Q: The target is Hfq, a bacterial RNA-binding protein from Pseudomonadota. Its sequence is: MSAKGQMLQDPFLNILRKEHVPVSIYLVNGIKLQGQIESFDQYVVLLKNTVTQMVYKHAISTVVPARPVQVPHEHPAPAAGTAEI

The starting minibinder, 93 residues long, is: PPYYYGLYFFNGEFLRKNIEMLLDVASDVLETYLDFMSKEEREMIKRAEKERDKEAYRKLVEELIERLEKEGKEEYVYFIEDLRILLYMFLHQ

Predicted complex (target, then binder):
């Protein structure tokens, strides 16, 4: 995993979904997909363009949003972390 | 401060080994942060893209890191982080 690890993956994907941010998804087989994230779970991302495609997370190399997205830290500082309040 | 992301890896090792994909990703990342770049830097991106020139991308990324770190604005932190990741990938092909 990258330095931005799995702890940030769900908040990152969720912001992209909620804000309908166009994304490029680069696959490990060399294909680039473009669309908006319709939904996701632990194993897959549903990407919507002219059709909806189920994309396994293990097949994804990189996700690049069309604009930088603001991802909340799991909780604001002084109440950091969901489990730490 | 809020966290801004223009790049997220699920499998960065694959990206590092695939130069053509890396150039495309680098362009997408740089275009995400155009507001932090000068007109001259934006023209350098266009030239690197037209020529598909790995060394032009690497040099631009290095120069951006240097300038942004000297300016030291808090809002640059995540762009600089993304740029350092791209630089690592260009240097370790």
């Amino acid at each position: 995993m990258s330095a931005k690890g799995q702890m940030l993956q769900d908040p990152f994907l969720n912001i992209l979904r909620k804000e309908h941010v166009p994304v490029s998804i680069y696959l490990v087989n060399g294909i680039k997909l473009q669309g908006q994230i319709e939904s996701f779970d632990q194993y897959v991302v549903l990407l919507k363009n002219t059709v909806t495609q189920m994309v396994y997370k293990h097949a994804i190399s990189t996700v690049v949003p069309a604009r930088p997205v603001q991802v909340p830290h799991e909780h604001p500082a002084p109440a950091a972390g969901t489990a730490e309040i | 401060p809020p966290y801004y992301y223009g790049l997220y890896f699920f499998n960065g090792e694959f990206l590092r080994k695939n130069i053509e994909m890396l150039l495309d990703v680098a362009s997408d990342v740089l275009e995400t942060y155009l507001d932090f770049m000068s007109k001259e830097e934006r023209e350098m991106i266009k030239r690197a893209e037209k020529e598909r020139d790995k060394e032009a991308y690497r040099k631009l990324v290095e120069e951006l890191i240097e300038r942004l770190e000297k300016e030291g604005k808090e809002e640059y932190v995540y762009f600089i982080e993304d740029l350092r990741i791209l630089l690592y990938m260009f240097l370790h092909q």

Where does it sit?

A: It lies along Hfq's strand residues from S61 to V71. Binder Y3, Y5, Y8, F10 and N11 pair with that backbone, while the rings of Y5, Y8 and F10 reach a target helix. The binder's second helix covers target Y26, K32 and V64. All structures and effects here come from computational prediction, not measurement.

Q: Binder E31, in the second helix, has no stable contact with Hfq. After E31K, is binding more or less avid?

A: More avid, the prediction suggests, and this design becomes the parent, the best so far and the base for further mutations. K31 also stays clear of Hfq, but neighbouring T32 now meets target A66, so the effect may be indirect.

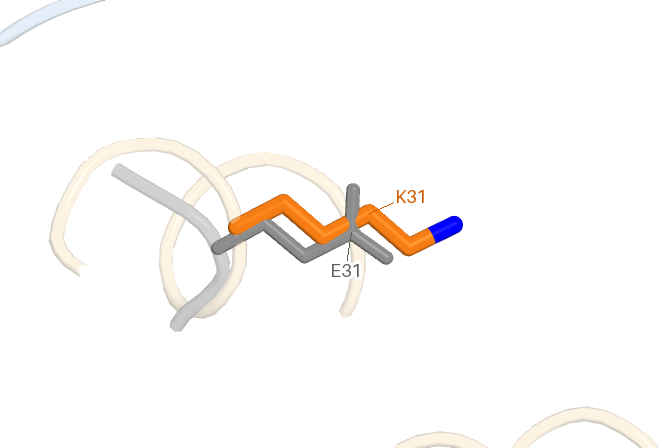
E31K, with the old side chain gray and the new one orange; target residues, otherwise blue, are too distant to appear. Throughout, dashed lines are the polar contacts of just the one model drawn; the text goes by what most predictions agree on, which may be fewer bonds.

Q: Binder loop residue F10 nestles among target Q9, L13, K57, I60 and V63. What happens to affinity with F10Y?

A: Predicted affinity falls sharply. Y10 keeps the backbone bond to target S61 but loses L13 and V63. The pose shifts, and binder Y8 loses its hydrogen bond to target Q9. This largely nonpolar pocket probably accommodates the added hydroxyl poorly.

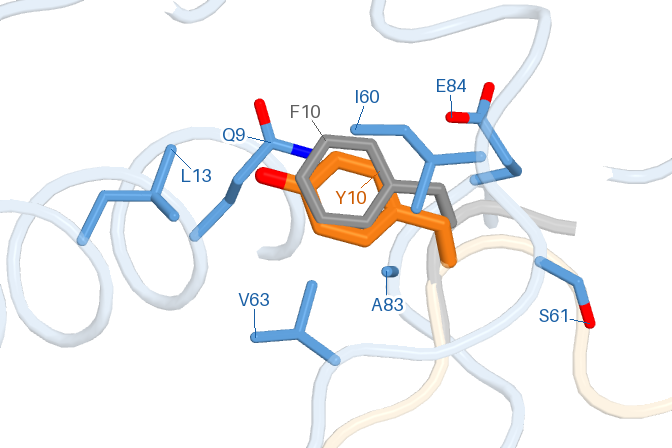
F10Y, with target residues including Q9, L13, I60, S61 and V63.

Q: Binder L34, in the second helix, makes no lasting target contact. Tell me whether L34I binds better or worse than the parent.

A: Far better, as modelled, and it joins E31K in the parent. I34 makes no lasting contact either, so the contacts don't explain the gain. Branching nearer the backbone might alter the binder's internal packing.

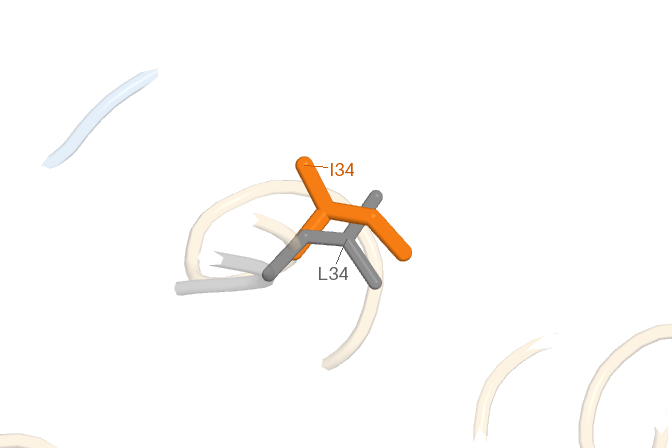
L34I, with no target residue near enough to show.

Q: Binder F9, in the loop, rests against target T62. Would ordering F9M give me a better binder?

A: No, an equivalent one is expected, so the parent stays. M9 only grazes target S61 and T62, which suggests the aromatic ring contributes little here.

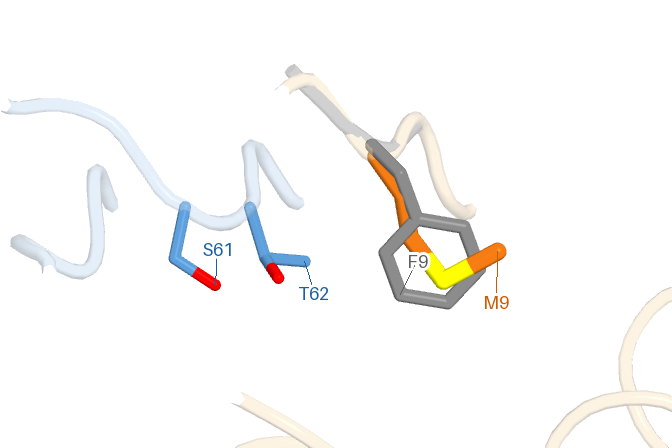
F9M beside target S61 and T62.

Q: Binder G6, just past the first strand, brushes target V64 and P65. Gain, loss or no change from G6M?

A: A large predicted loss. M6 reaches target P68, but binder P2 loses its contact with target Q70, and binder Y4 and Y8 lose hydrogen bonds to target Q70 and Q9. A long side chain where glycine had none probably pushes the segment out of place.

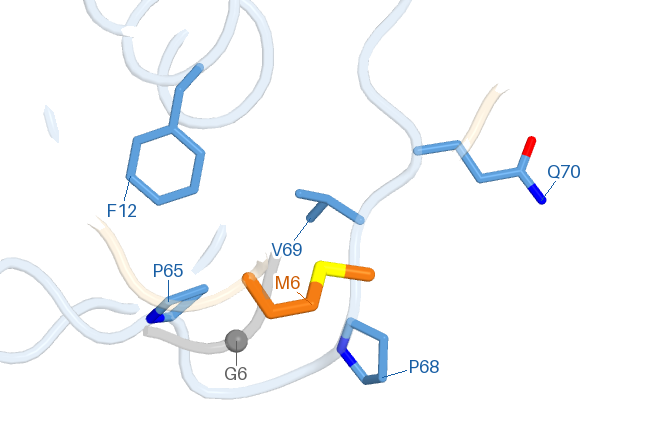
G6M among target F12, P65, P68, V69 and Q70.

Q: Binder Y3 pairs with target V71 and touches H73, binder Y33 lies against target P68, and I85, in the binder's fifth helix, is off the interface. Would binding be better or worse after Y3L, Y33M and I85S?

A: Much worse, by the prediction. L3 keeps H73 but loses the strand pairing, M33 leaves P68, and binder T32 loses target P65 and A66. Binder F79 now reaches P68, evidently without making up the difference. Polar S85 might also weaken the fold, but the three effects can't be separated.

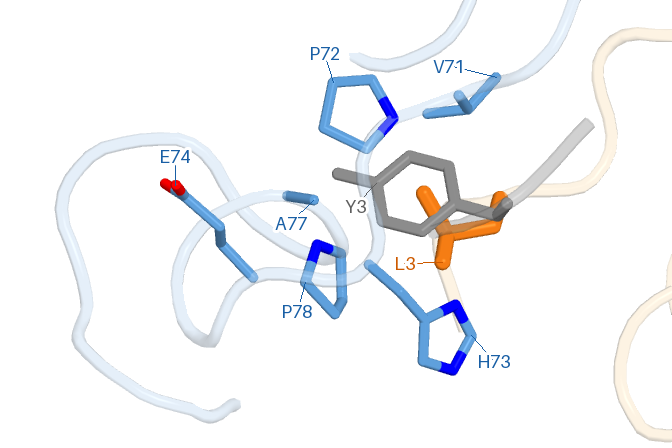
Y3L, with target residues including V71, P72 and H73.

Q: Binder P2 touches target Q70, and binder L30 has no stable partner on Hfq. Binder T32 hydrogen-bonds to the backbone of target P65 and contacts A66, R67 and P68. After P2N, L30I and T32S, is binding more or less avid?

A: Far less avid in the model. N2 still touches Q70 and I30 stays off the interface, but S32 retains only R67. Threonine's methyl group may both fill space and orient the hydroxyl, though the other mutations could share the blame.

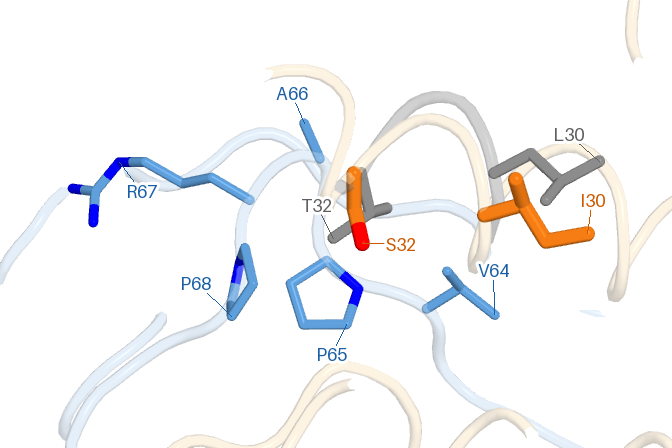
T32S and L30I, with the target stretch from V64 to P68.

Q: Binder L15, in the first helix, skims target S61 and T62, and binder loop residue N18 skims target G30. Binder D28 hydrogen-bonds to target S24 and Y26, forms a salt bridge with K32 and touches V64. What happens to affinity with L15H, N18L and D28A?

A: Computed affinity drops steeply. The binder can't be placed reliably, so its new contacts are unknown. Alanine can't make aspartate's polar bonds, a plausible cause that this design doesn't isolate.

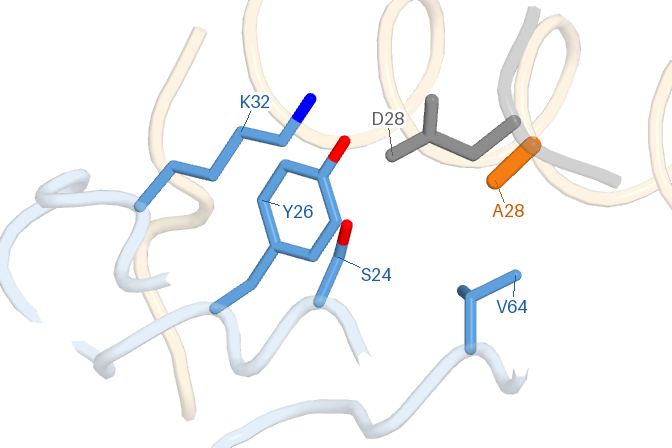
D28A, laid onto the parent's pose, with target S24, Y26, K32 and V64.

Q: Binder Y4 lies along target P68, V69 and Q70, hydrogen-bonding to Q70. Binder N11 bonds through its backbone to target S61, and binder D28 has the network just described. Do Y4N, N11Q and D28E leave binding better or worse than the parent's?

A: Far worse, as predicted. N4 loses P68 and the hydrogen bond to Q70. Q11 keeps its backbone bonds and adds target H58. E28 keeps all of aspartate's partners, yet binder V29 and T32 lose target V64 and A66, respectively. The longer acid may displace the helix, or the missing tyrosine ring may matter more.

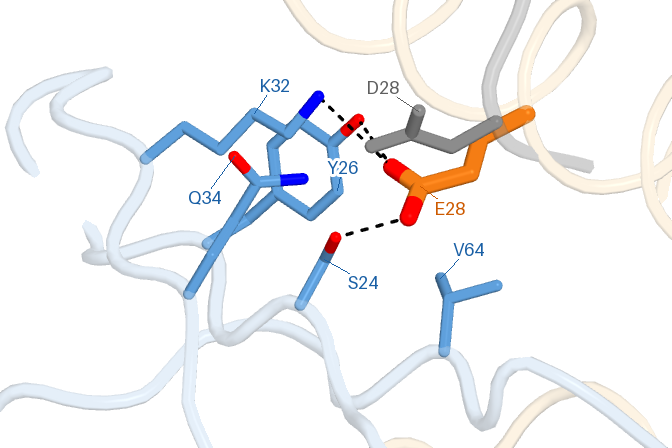
D28E with target S24, Y26, K32, Q34 and V64.

Q: Binder P2 and F9 touch target Q70 and T62, while G12, in the binder's first helix, just reaches target S61. Would ordering P2N, F9V and G12P give me a better binder?

A: Yes, a better one is predicted, and all three enter the parent. N2 keeps Q70, V9 only brushes S61 and T62, and P12 meets target M1. Binder F14 gains target S61, although binder N11 loses a bond there and binder Y4 leaves target P68. Proline may steady the start of the helix, but no single mutation can take the credit.

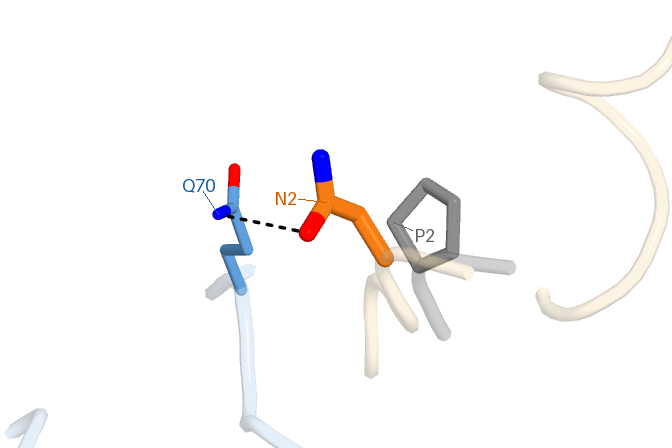
P2N beside target Q70.

Q: Binder T32 still bonds to target P65 and touches A66, R67 and P68. Gain, loss or no change from T32V?

A: A predicted loss. V32 keeps R67 and P68 but loses A66 and the hydrogen bond. Valine has nearly threonine's shape without its hydroxyl, so that bond probably matters.

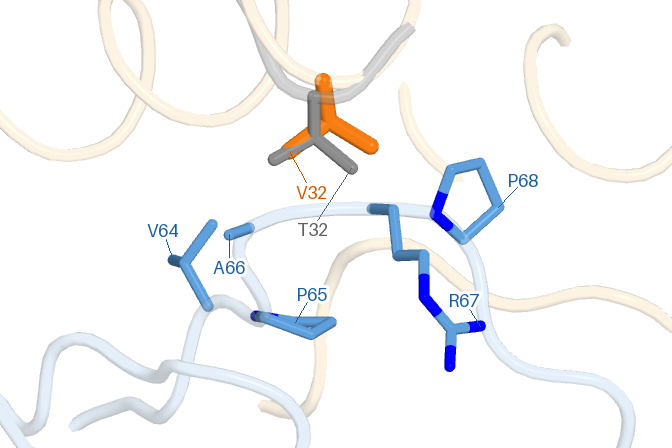
T32V with target V64, P65, A66, R67 and P68.

Q: Binder D24, in the second helix, leans on target Y26 and bonds to it through its own backbone. Would binding be better or worse after D24H?

A: Neither; it is expected to be similar, and the parent keeps D24. H24 preserves both interactions, presumably because neither needs an acidic side chain. New contacts elsewhere, with target P68 and G81, bring no clear benefit.

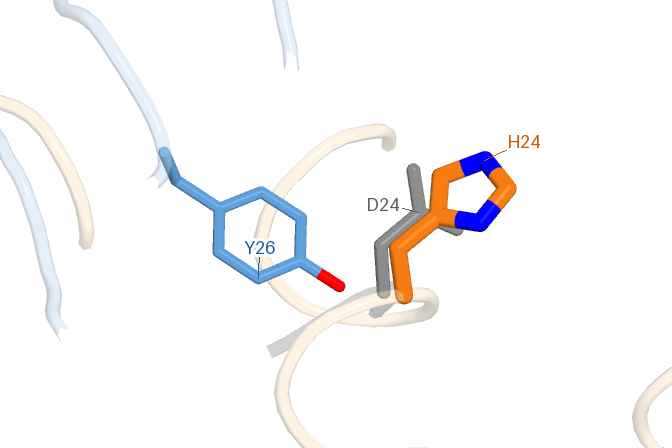
D24H beside target Y26.

Q: Binder N2 touches target Q70, binder V9 grazes target S61 and T62, and M21, in the binder's second helix, sits against target Y26. After N2Y, V9L and M21F, is binding more or less avid?

A: Much less avid, the model suggests. Y2 adds target P72 and L9 settles against T62, but F21 trades Y26 for target G30. A rigid ring may fit beside Y26 less well than flexible methionine, though any of the three could be responsible.

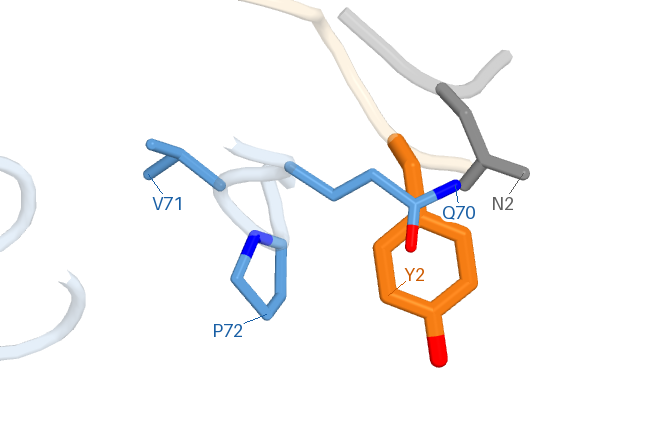
N2Y with target Q70, V71 and P72.

Q: Binder loop residue L7 makes only glancing contact with target T62 through P65. What happens to affinity with L7F?

A: Modelled affinity holds steady, and the parent stays. F7 presses against target T62 and V64, and binder Y4 and D82 gain polar contacts with target K4. The ring apparently fits, but added contacts need not bring an advantage.

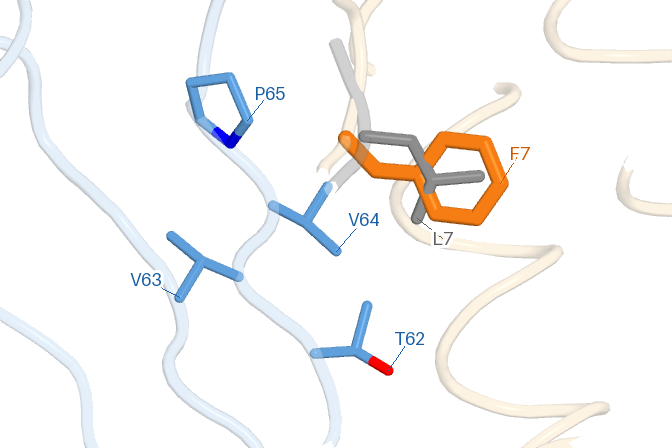
L7F with target T62, V63, V64 and P65.

Q: Binder Y3 holds target V71 and H73, binder Y4 bonds to target Q70, and binder D28 engages target Y26, K32 and V64. Tell me whether Y3S, Y4V and D28I leave binding better or worse.

A: Far worse in the prediction, with no trustworthy placement of the binder. Removing the strand's rings and the helix's carboxylate probably weakens separate anchors at once, in unknown proportions.

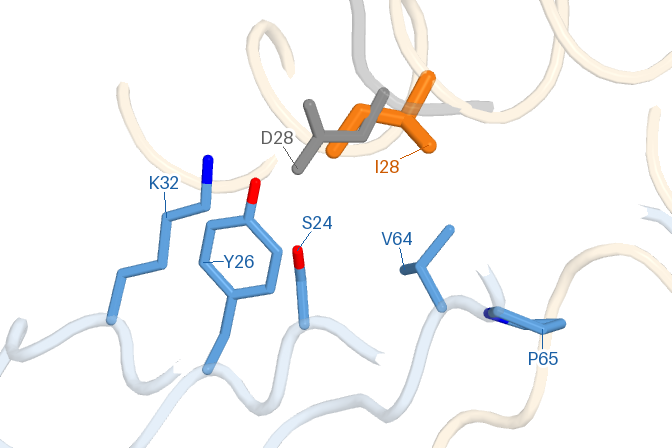
D28I, laid onto the parent's pose, with target S24, Y26, K32, V64 and P65.

Q: Binder L30, in the second helix, has no persistent contact with Hfq. Would ordering L30M give me a better binder?

A: No, a comparable one is predicted, so L30 stays. M30 is also off the interface, though binder Y4 regains target P68. Methionine probably fills leucine's nonpolar role adequately.

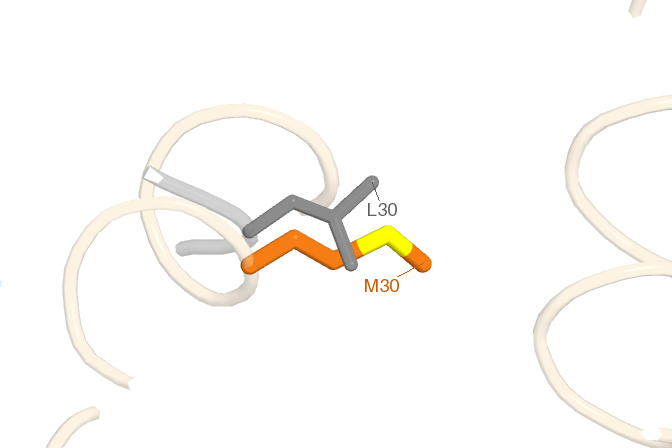
L30M, with no target residue close enough to draw.

Q: Which design ranks highest overall?

A: The one carrying P2N, F9V, G12P, E31K and L34I. It is predicted to bind far better than the start, with a confidently modelled interface. Its sequence is: PNYYYGLYVFNPEFLRKNIEMLLDVASDVLKTYIDFMSKEEREMIKRAEKERDKEAYRKLVEELIERLEKEGKEEYVYFIEDLRILLYMFLHQ

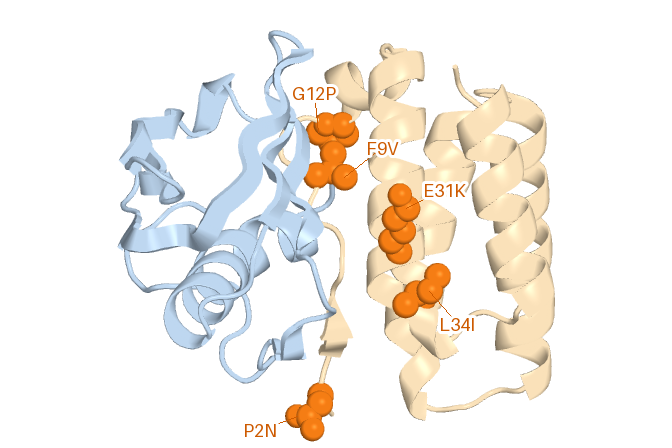
The whole final complex, with Hfq pale blue, the binder pale orange and side chains that differ from the start as orange spheres.

Q: What does Hfq want from a binder?

A: The predictions favor backbone pairing along target S61 to V71, with binder tyrosines 3 and 4 beside target H73 and Q70, and the rings of binder Y5, Y8 and F10 against the target helix. On the binder's second helix, they favor threonine at 32 for the target's P65 backbone. Aspartate at 28 for target Y26 and K32, methionine at 21 and tyrosines at 3, 4 and 33 also look worth keeping, though that evidence comes from combined mutations.

Binder positions 7, 9, 24 and 30 tolerate some change, while K31 and I34 are favored without steady contact with Hfq, as is the combination of N2, V9 and P12. The predictions argue against adding a hydroxyl to binder F10, putting a bulky side chain in place of G6, or removing the hydroxyl from T32.